A lone tryptophan sits among the mostly polar and charged residues of the site considered here. The target is LptC from a gammaproteobacterium, part of the machinery that exports lipopolysaccharide, and the binder is a 67-residue miniprotein. All structures and binding outcomes below come from computer prediction, not from measurement.

Target sequence: MTTSWGSALVFVIFGALTFWLWQQLDETQGYIMPIGVHEPDYYIEDMVRNTLDENGALKNVLYADLVTHFPDDDTTELDRPRMEIYNGKSDPWYVIAESGWVSSGSEVVLLHGEVEIWRLDKTGNREFEVITSELRVLPQEQYAETSDPATITSKATISRTIGMRANFAHDRLELLKQVRSRHEVNPQI

Starting binder: MSEVEKKLVEIFSKPPGYSFDPKDNTIKFPAGIDLVLMPAEKPEESADPNEIPFFIDEDGKPIPVDQ

Predicted starting complex, target first:
Amino acid sequence: MTTSWGSALVFVIFGALTFWLWQQLDETQGYIMPIGVHEPDYYIEDMVRNTLDENGALKNVLYADLVTHFPDDDTTELDRPRMEIYNGKSDPWYVIAESGWVSSGSEVVLLHGEVEIWRLDKTGNREFEVITSELRVLPQEQYAETSDPATITSKATISRTIGMRANFAHDRLELLKQVRSRHEVNPQI
Amino acid sequence: MSEVEKKLVEIFSKPPGYSFDPKDNTIKFPAGIDLVLMPAEKPEESADPNEIPFFIDEDGKPIPVDQ
């Protein structure tokens, strides 16, 4: 059956409607494609992320009460992030912060506000504790750094520094500037 | 060895299981944790009076860090 004038009109109307719909979608997407707009697209409650090493052993665990993703720069905000770092050699390192930020590709985690880092003794008490702020973590390297003041407390010592690098993989902390250390007769941890 | 290093060796020789190694600028802890002091930092004089460096000796007396 040959196409009539009525069939040609239907194709034109359908084409125009399809084009009009695509324009509406483009405007909507263009409007929400956000030069200068930083709005979330999804969130996750009670997030737990396990990372394993090449042998399938636990390398770290990241927790957060709320995870909010931003599509404009592909970044993520964390509410009350908590991290456990397993180096396979010693007891785990624990890290907490008030909030956090995760880079595109999750290569860098920024921990904001007061940051606490510790190890536990065999009775479950903190045997080694760091109080600092604004910690930059490279989770894949089990590494962290800050330029802020840090206080390092153990049973017998208190040390203070401006700036610190933490190598959790090797249980080493580098104290960068203005280091002050003292023997503490009555440790506060 | 500087005066700071001598004081660190003295202070960290007293608690059991602690030490300071002046060759490596490292405070060693009983839990196997190493604190590395970065040796190239030169102290600057601070205008903030709350940034006074000190150590507490075994008798509880403060000792200036940079004497």

Each variant is made from the best design so far and compared with it. The starting binder has no dependable modelled position on the target.

Q: What happens on changing the binder's threonine 26 to tyrosine and phenylalanine 55 to histidine?

A: Predicted affinity decreases. The mutations lie in the second and fourth strands, but neither design docks convincingly, so contacts cannot explain the loss.

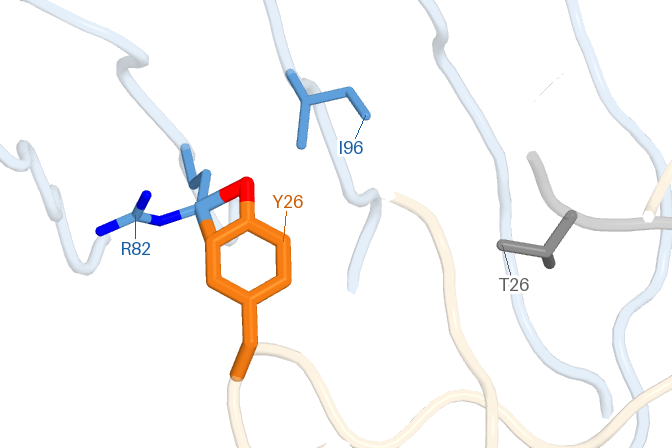
Threonine 26 to tyrosine near target Arg82 and Ile96, with the old binder overlaid on the new pose; in close-ups the old side chain is gray, the new one orange and target residues blue. Each close-up shows one of several predicted models, with close polar atoms joined by dashes; a bond that most other predictions lack is treated as absent in the text.

Q: How does tyrosine 18 to aspartate fare?

A: It is a poorer predicted binder. A loop trades an aromatic ring for a small negative group, and the binder's placement remains uncertain.

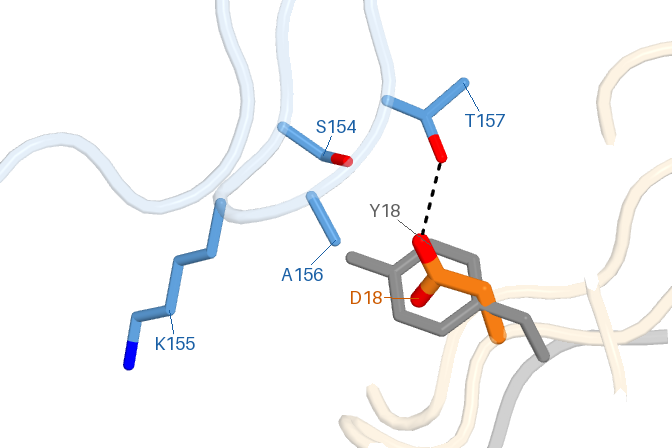
Tyrosine 18 to aspartate, with target Ser154, Lys155, Ala156 and Thr157.

Q: What about aspartate 34 to proline with leucine 37 to aspartate?

A: Computed binding goes down. Both are in the third strand. Proline lacks the backbone NH used in strand pairing, and aspartate is a poor strand former, but without a reliable pose these are only possible causes.

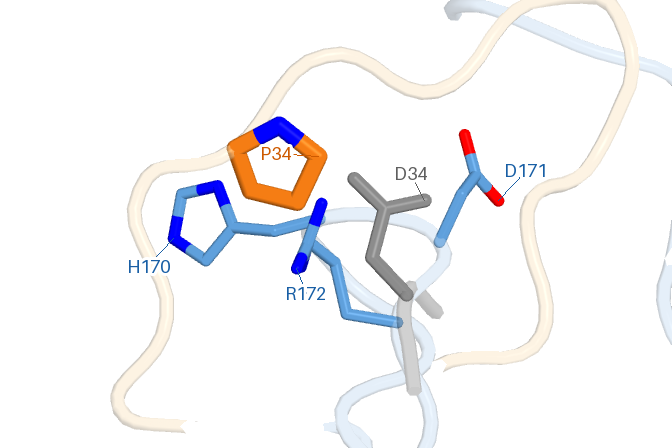
Aspartate 34 to proline near target His170, Asp171 and Arg172, with the old binder overlaid.

Q: And phenylalanine 12 to glutamate with leucine 37 to valine?

A: The variant underperforms in silico. The first helix swaps a ring for a charge and the third strand gets a shorter side chain, with no trustworthy interface to show which matters.

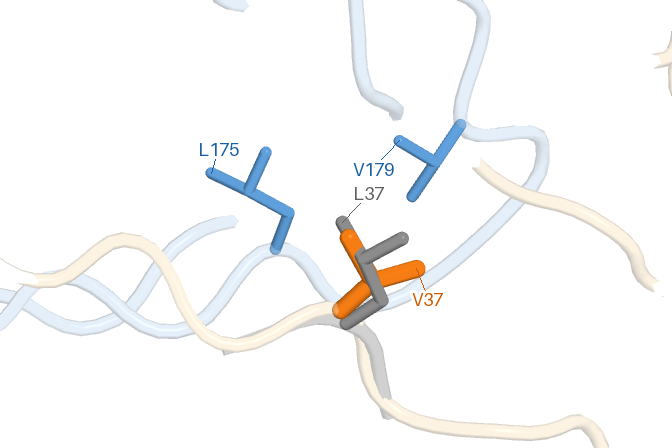
Leucine 37 to valine, with target Leu175 and Val179.

Q: What does phenylalanine 54 to valine do?

A: Predicted affinity is about the same. Shrinking this fourth-strand residue leaves the docking unresolved, and the starting design stays.

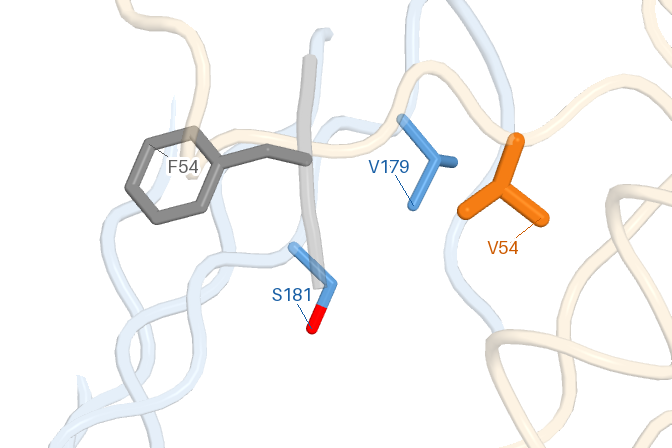
Phenylalanine 54 to valine near target Val179 and Ser181, with the old binder overlaid.

Q: What follows from glutamate 45 to asparagine?

A: A predicted gain, and the mutation is carried forward. The binder now takes a definite position, with its third strand paired to the target's Leu173 and Leu175. Asn45, in a loop, makes no lasting contact itself, so the benefit of removing this charge may be indirect.

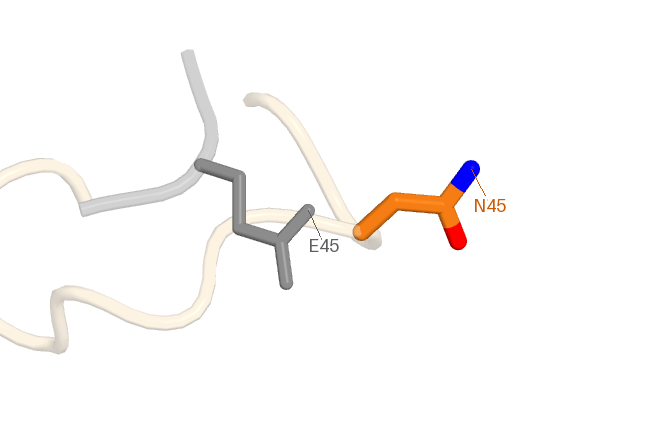
Glutamate 45 to asparagine, with the old binder overlaid and no target residue near enough to draw.

Q: How does the design respond to valine 36 to phenylalanine?

A: Computed binding goes down sharply. Val36, in the third strand, forms backbone hydrogen bonds with the target's Leu173 and Leu175 and rests against Arg172 and Glu174. With phenylalanine the docking becomes unreliable. Valine favors strands, and a bulky ring may disturb this close pairing.

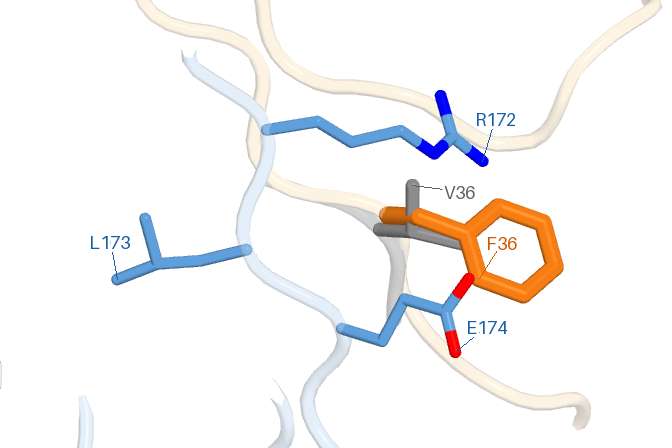
Valine 36 to phenylalanine, with target Arg172, Leu173 and Glu174.

Q: What about phenylalanine 29 to glutamate with valine 36 to isoleucine?

A: The predicted loss is large, and the binder again has no settled position. Phe29, in the second strand, lies against the target's Phe128, Ser154 and Thr157. A charge probably suits that partly aromatic patch badly, although the extra bulk at binder position 36 may contribute.

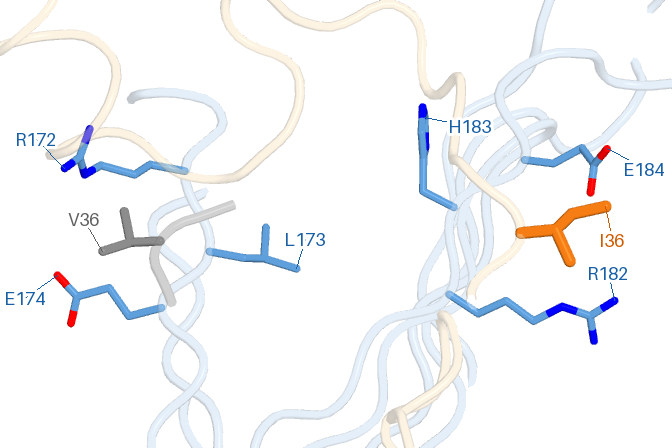
Valine 36 to isoleucine, overlaid on the earlier pose, with target residues including Arg172, Leu173 and Glu174.

Q: What comes of isoleucine 11 to phenylalanine with alanine 40 to serine?

A: Predicted affinity increases, and both are kept. In the first helix, Ile11 touches the target's His183, whereas Phe11 spreads across Ser181, Arg182 and His183 and hydrogen bonds to His183 through the backbone. Loop residue Ser40 meets the target's Lys177, while alanine had no steady partner. The broader ring plausibly helps, but the pose also shifts, so neither mutation can take sole credit.

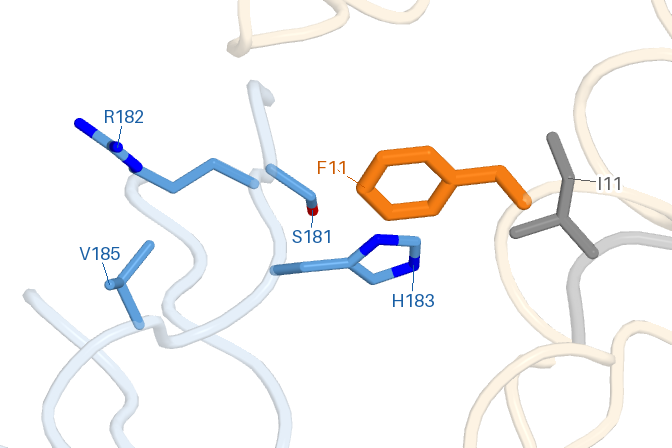
Isoleucine 11 to phenylalanine, with target Ser181, Arg182, His183 and Val185.

Q: How do phenylalanine 29 to tyrosine, serine 46 to proline and phenylalanine 54 to methionine fare together?

A: The variant is a better predicted binder, and all three are retained. Tyr29 keeps the ring against the target's Phe128 and Ser154 and adds a hydrogen bond to Thr157, a possible source of the gain. Pro46, like serine, only grazes the target's Arg180. Met54 preserves both the backbone pairing with the target's Val179 and the packing along Val179, Arg180 and Ser181.

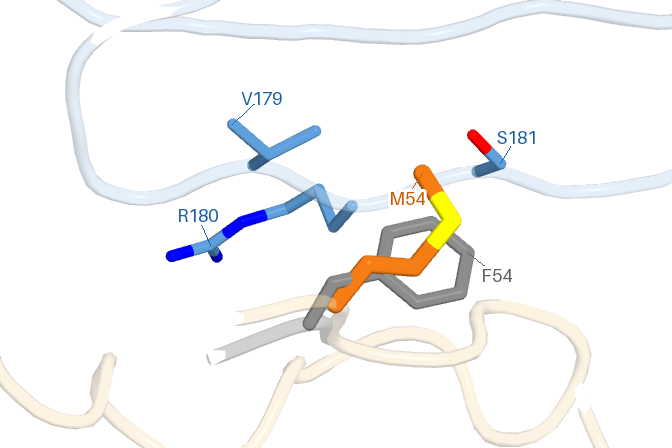
Phenylalanine 54 to methionine, with target Val179, Arg180 and Ser181.

Q: What does asparagine 50 to glycine do?

A: Predicted affinity decreases greatly. Loop residue Asn50 only brushes the target's Ser181 and Arg182, while Gly50 forms a backbone hydrogen bond with Gln178. The pose shifts, and the binder's Phe11 loses its packing on Ser181 and Arg182 and its bond to His183. Glycine's flexibility may let the loop rearrange at the expense of better contacts.

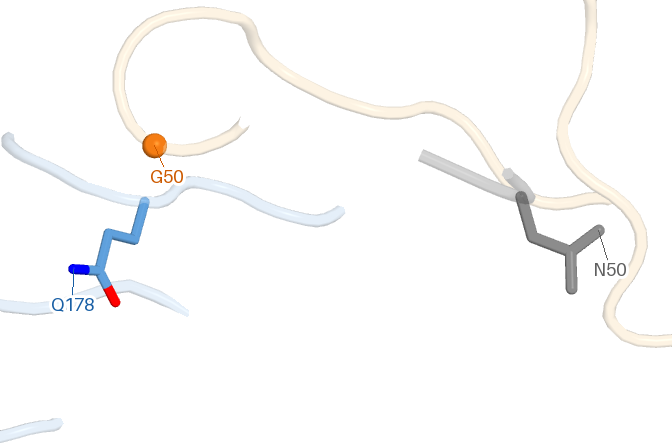
Asparagine 50 to glycine near target Gln178, with the old binder overlaid.

Q: What about lysine 14 to tyrosine, valine 36 to alanine and proline 39 to serine?

A: The variant underperforms badly in silico. Helix residue Lys14 leans on the target's His183, a contact Tyr14 lacks. Ala36 retains the strand pairing, and Ser39, like proline, makes only glancing contact. The binder also loses the Phe11 bond to target His183 and the Ser40 contact with target Lys177, so the damage may be spread out.

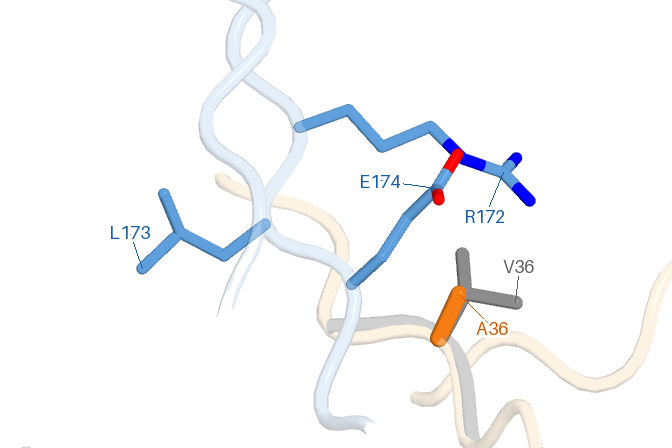
Valine 36 to alanine, with target Arg172, Leu173 and Glu174.

Q: And tyrosine 18 to arginine with tyrosine 29 to leucine?

A: Computed binding goes down. Tyr18 hydrogen bonds to the target's Ser154 and the Ala156 backbone while packing on Ala156 and Thr157. Arg18 bonds to Thr157 and His183 instead, without that packing. Leu29 keeps only the contact with target Phe128, and the binder's Leu35 comes away from target Ile152 and Leu175. Tyrosine's combination of ring and hydroxyl seems to suit this area.

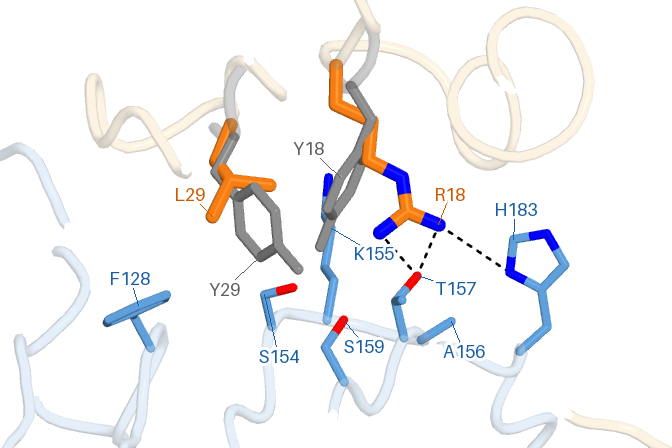
Tyrosine 18 to arginine and tyrosine 29 to leucine, with target residues including Phe128, Ser154, Ala156, Thr157 and His183.

Q: What follows from alanine 31 to aspartate with proline 53 to alanine?

A: A large predicted gain, and both are carried forward. In the fourth strand, Ala53 packs on the target's Arg180, which proline scarcely reaches. The binder's Glu51 also exchanges a salt bridge with target Arg160 for one with Arg180. Removing proline may let the strand sit better. Loop residue Asp31 replaces a marginal contact with a negative charge near the target's Glu127, which should repel, so its contacts do not explain the gain.

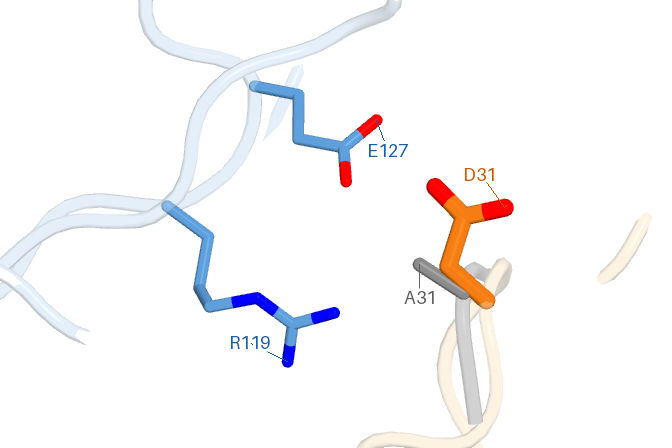
Alanine 31 to aspartate, with target Arg119 and Glu127.

Q: How do phenylalanine 12 to methionine, leucine 35 to lysine and proline 43 to glutamate fare?

A: The variant is a much poorer predicted binder, with no credible docking. Before the change, Phe12 touches the target's Ser181, Pro43 touches Gln178, and third-strand Leu35 nestles among Phe128, Ile152, Leu173 and Leu175. A charge in that hydrophobic cluster is a likely culprit, though it is not tested alone.

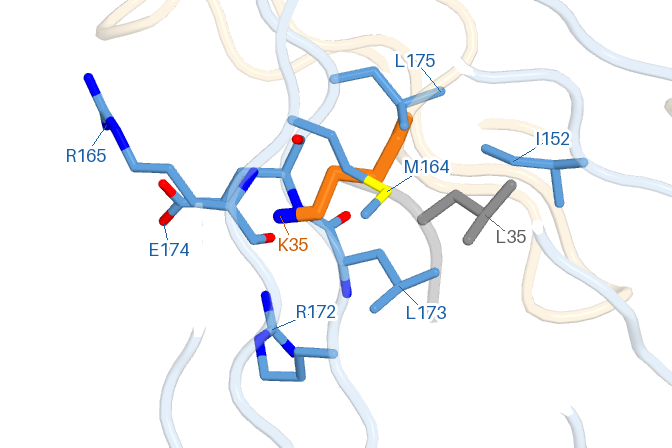
Leucine 35 to lysine, overlaid on the earlier pose, with target residues including Ile152, Leu173 and Leu175.

Q: What about threonine 26 to serine, glutamate 44 to lysine and glutamate 51 to aspartate?

A: Predicted affinity decreases steeply, and none of the new residues holds a steady contact. Thr26 only skims the target's Arg172, but the loop glutamates do more: Glu44 makes backbone hydrogen bonds with target Gln178 and Arg180, and Glu51 forms salt bridges with Arg180 and Arg182. Aspartate may be too short, and lysine may be repelled by the arginines.

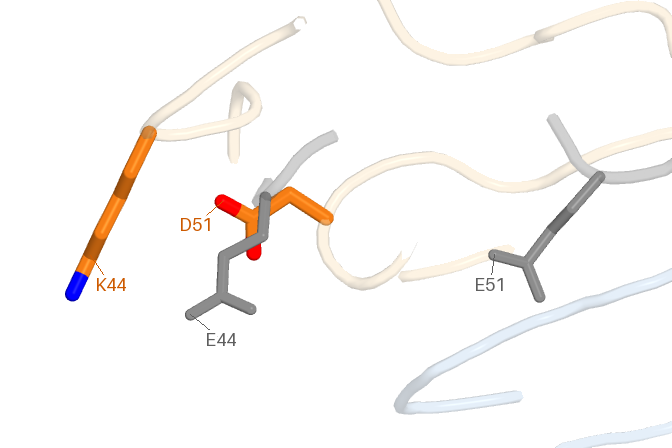
Glutamate 51 to aspartate and glutamate 44 to lysine, with the old binder overlaid and no target residue near enough to draw.

Q: What comes of glutamate 44 to arginine with aspartate 48 to serine?

A: A predicted loss. Arg44 gives up the bonds to target Gln178 and Arg180, and Ser48 cannot keep aspartate's salt bridge with target Arg182. The binder's Glu51 also trades target Arg180 for Arg160. As with lysine at position 44, making this loop less negative appears to suit its basic partners poorly.

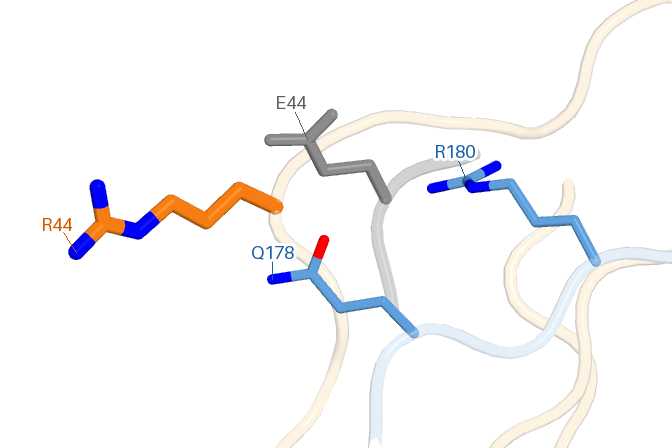
Glutamate 44 to arginine, with target Gln178 and Arg180.

The best design overall is the variant that introduces Asp31 and Ala53, and it also carries Phe11, Tyr29, Ser40, Asn45, Pro46 and Met54. Its predicted binding is far better than the starting binder's, and its interface is modelled with confidence.

Final binder: MSEVEKKLVEFFSKPPGYSFDPKDNTIKYPDGIDLVLMPSEKPENPADPNEIAMFIDEDGKPIPVDQ

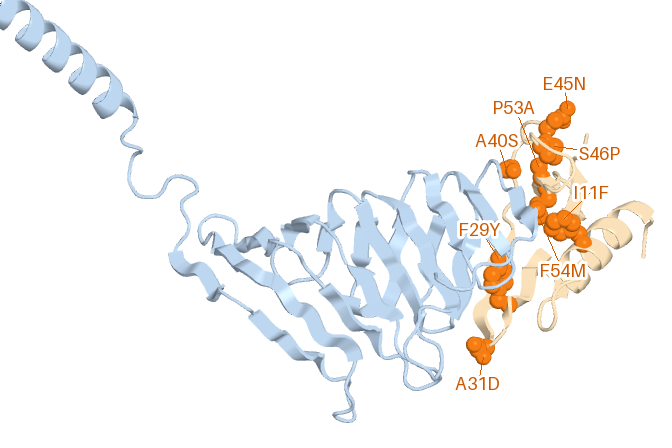
The final complex, with the target pale blue, the binder pale orange and side chains that differ from the start as orange spheres.

The predictions favor a binder that pairs backbones with this target in two places: binder residues 34, 36 and 38 along target Asp171, Leu173 and Leu175, and binder residues 52 and 54 along target Ser181 and Val179. Valine is favored at 36, with alanine rather than proline at 53.

Hydrophobic side chains fill the neighboring surface, with Leu35 in the cluster around target Phe128 and Ile33 against target Trp93. Tyrosines at 18 and 29 supply packing and hydrogen bonds around target Ser154 and Thr157, while Phe11 and Lys14 cover target His183. Acidic residues are favored at 44, 48 and 51, near target Arg180 and Arg182, and Asp34 pairs with target Arg172.

The clearest things to avoid, each tested alone, are phenylalanine at 36, glycine at 50 and aspartate at 18. Combined mutations also argue, less directly, against charge at 29 or 35, positive charge at 44 and a shorter acid at 51.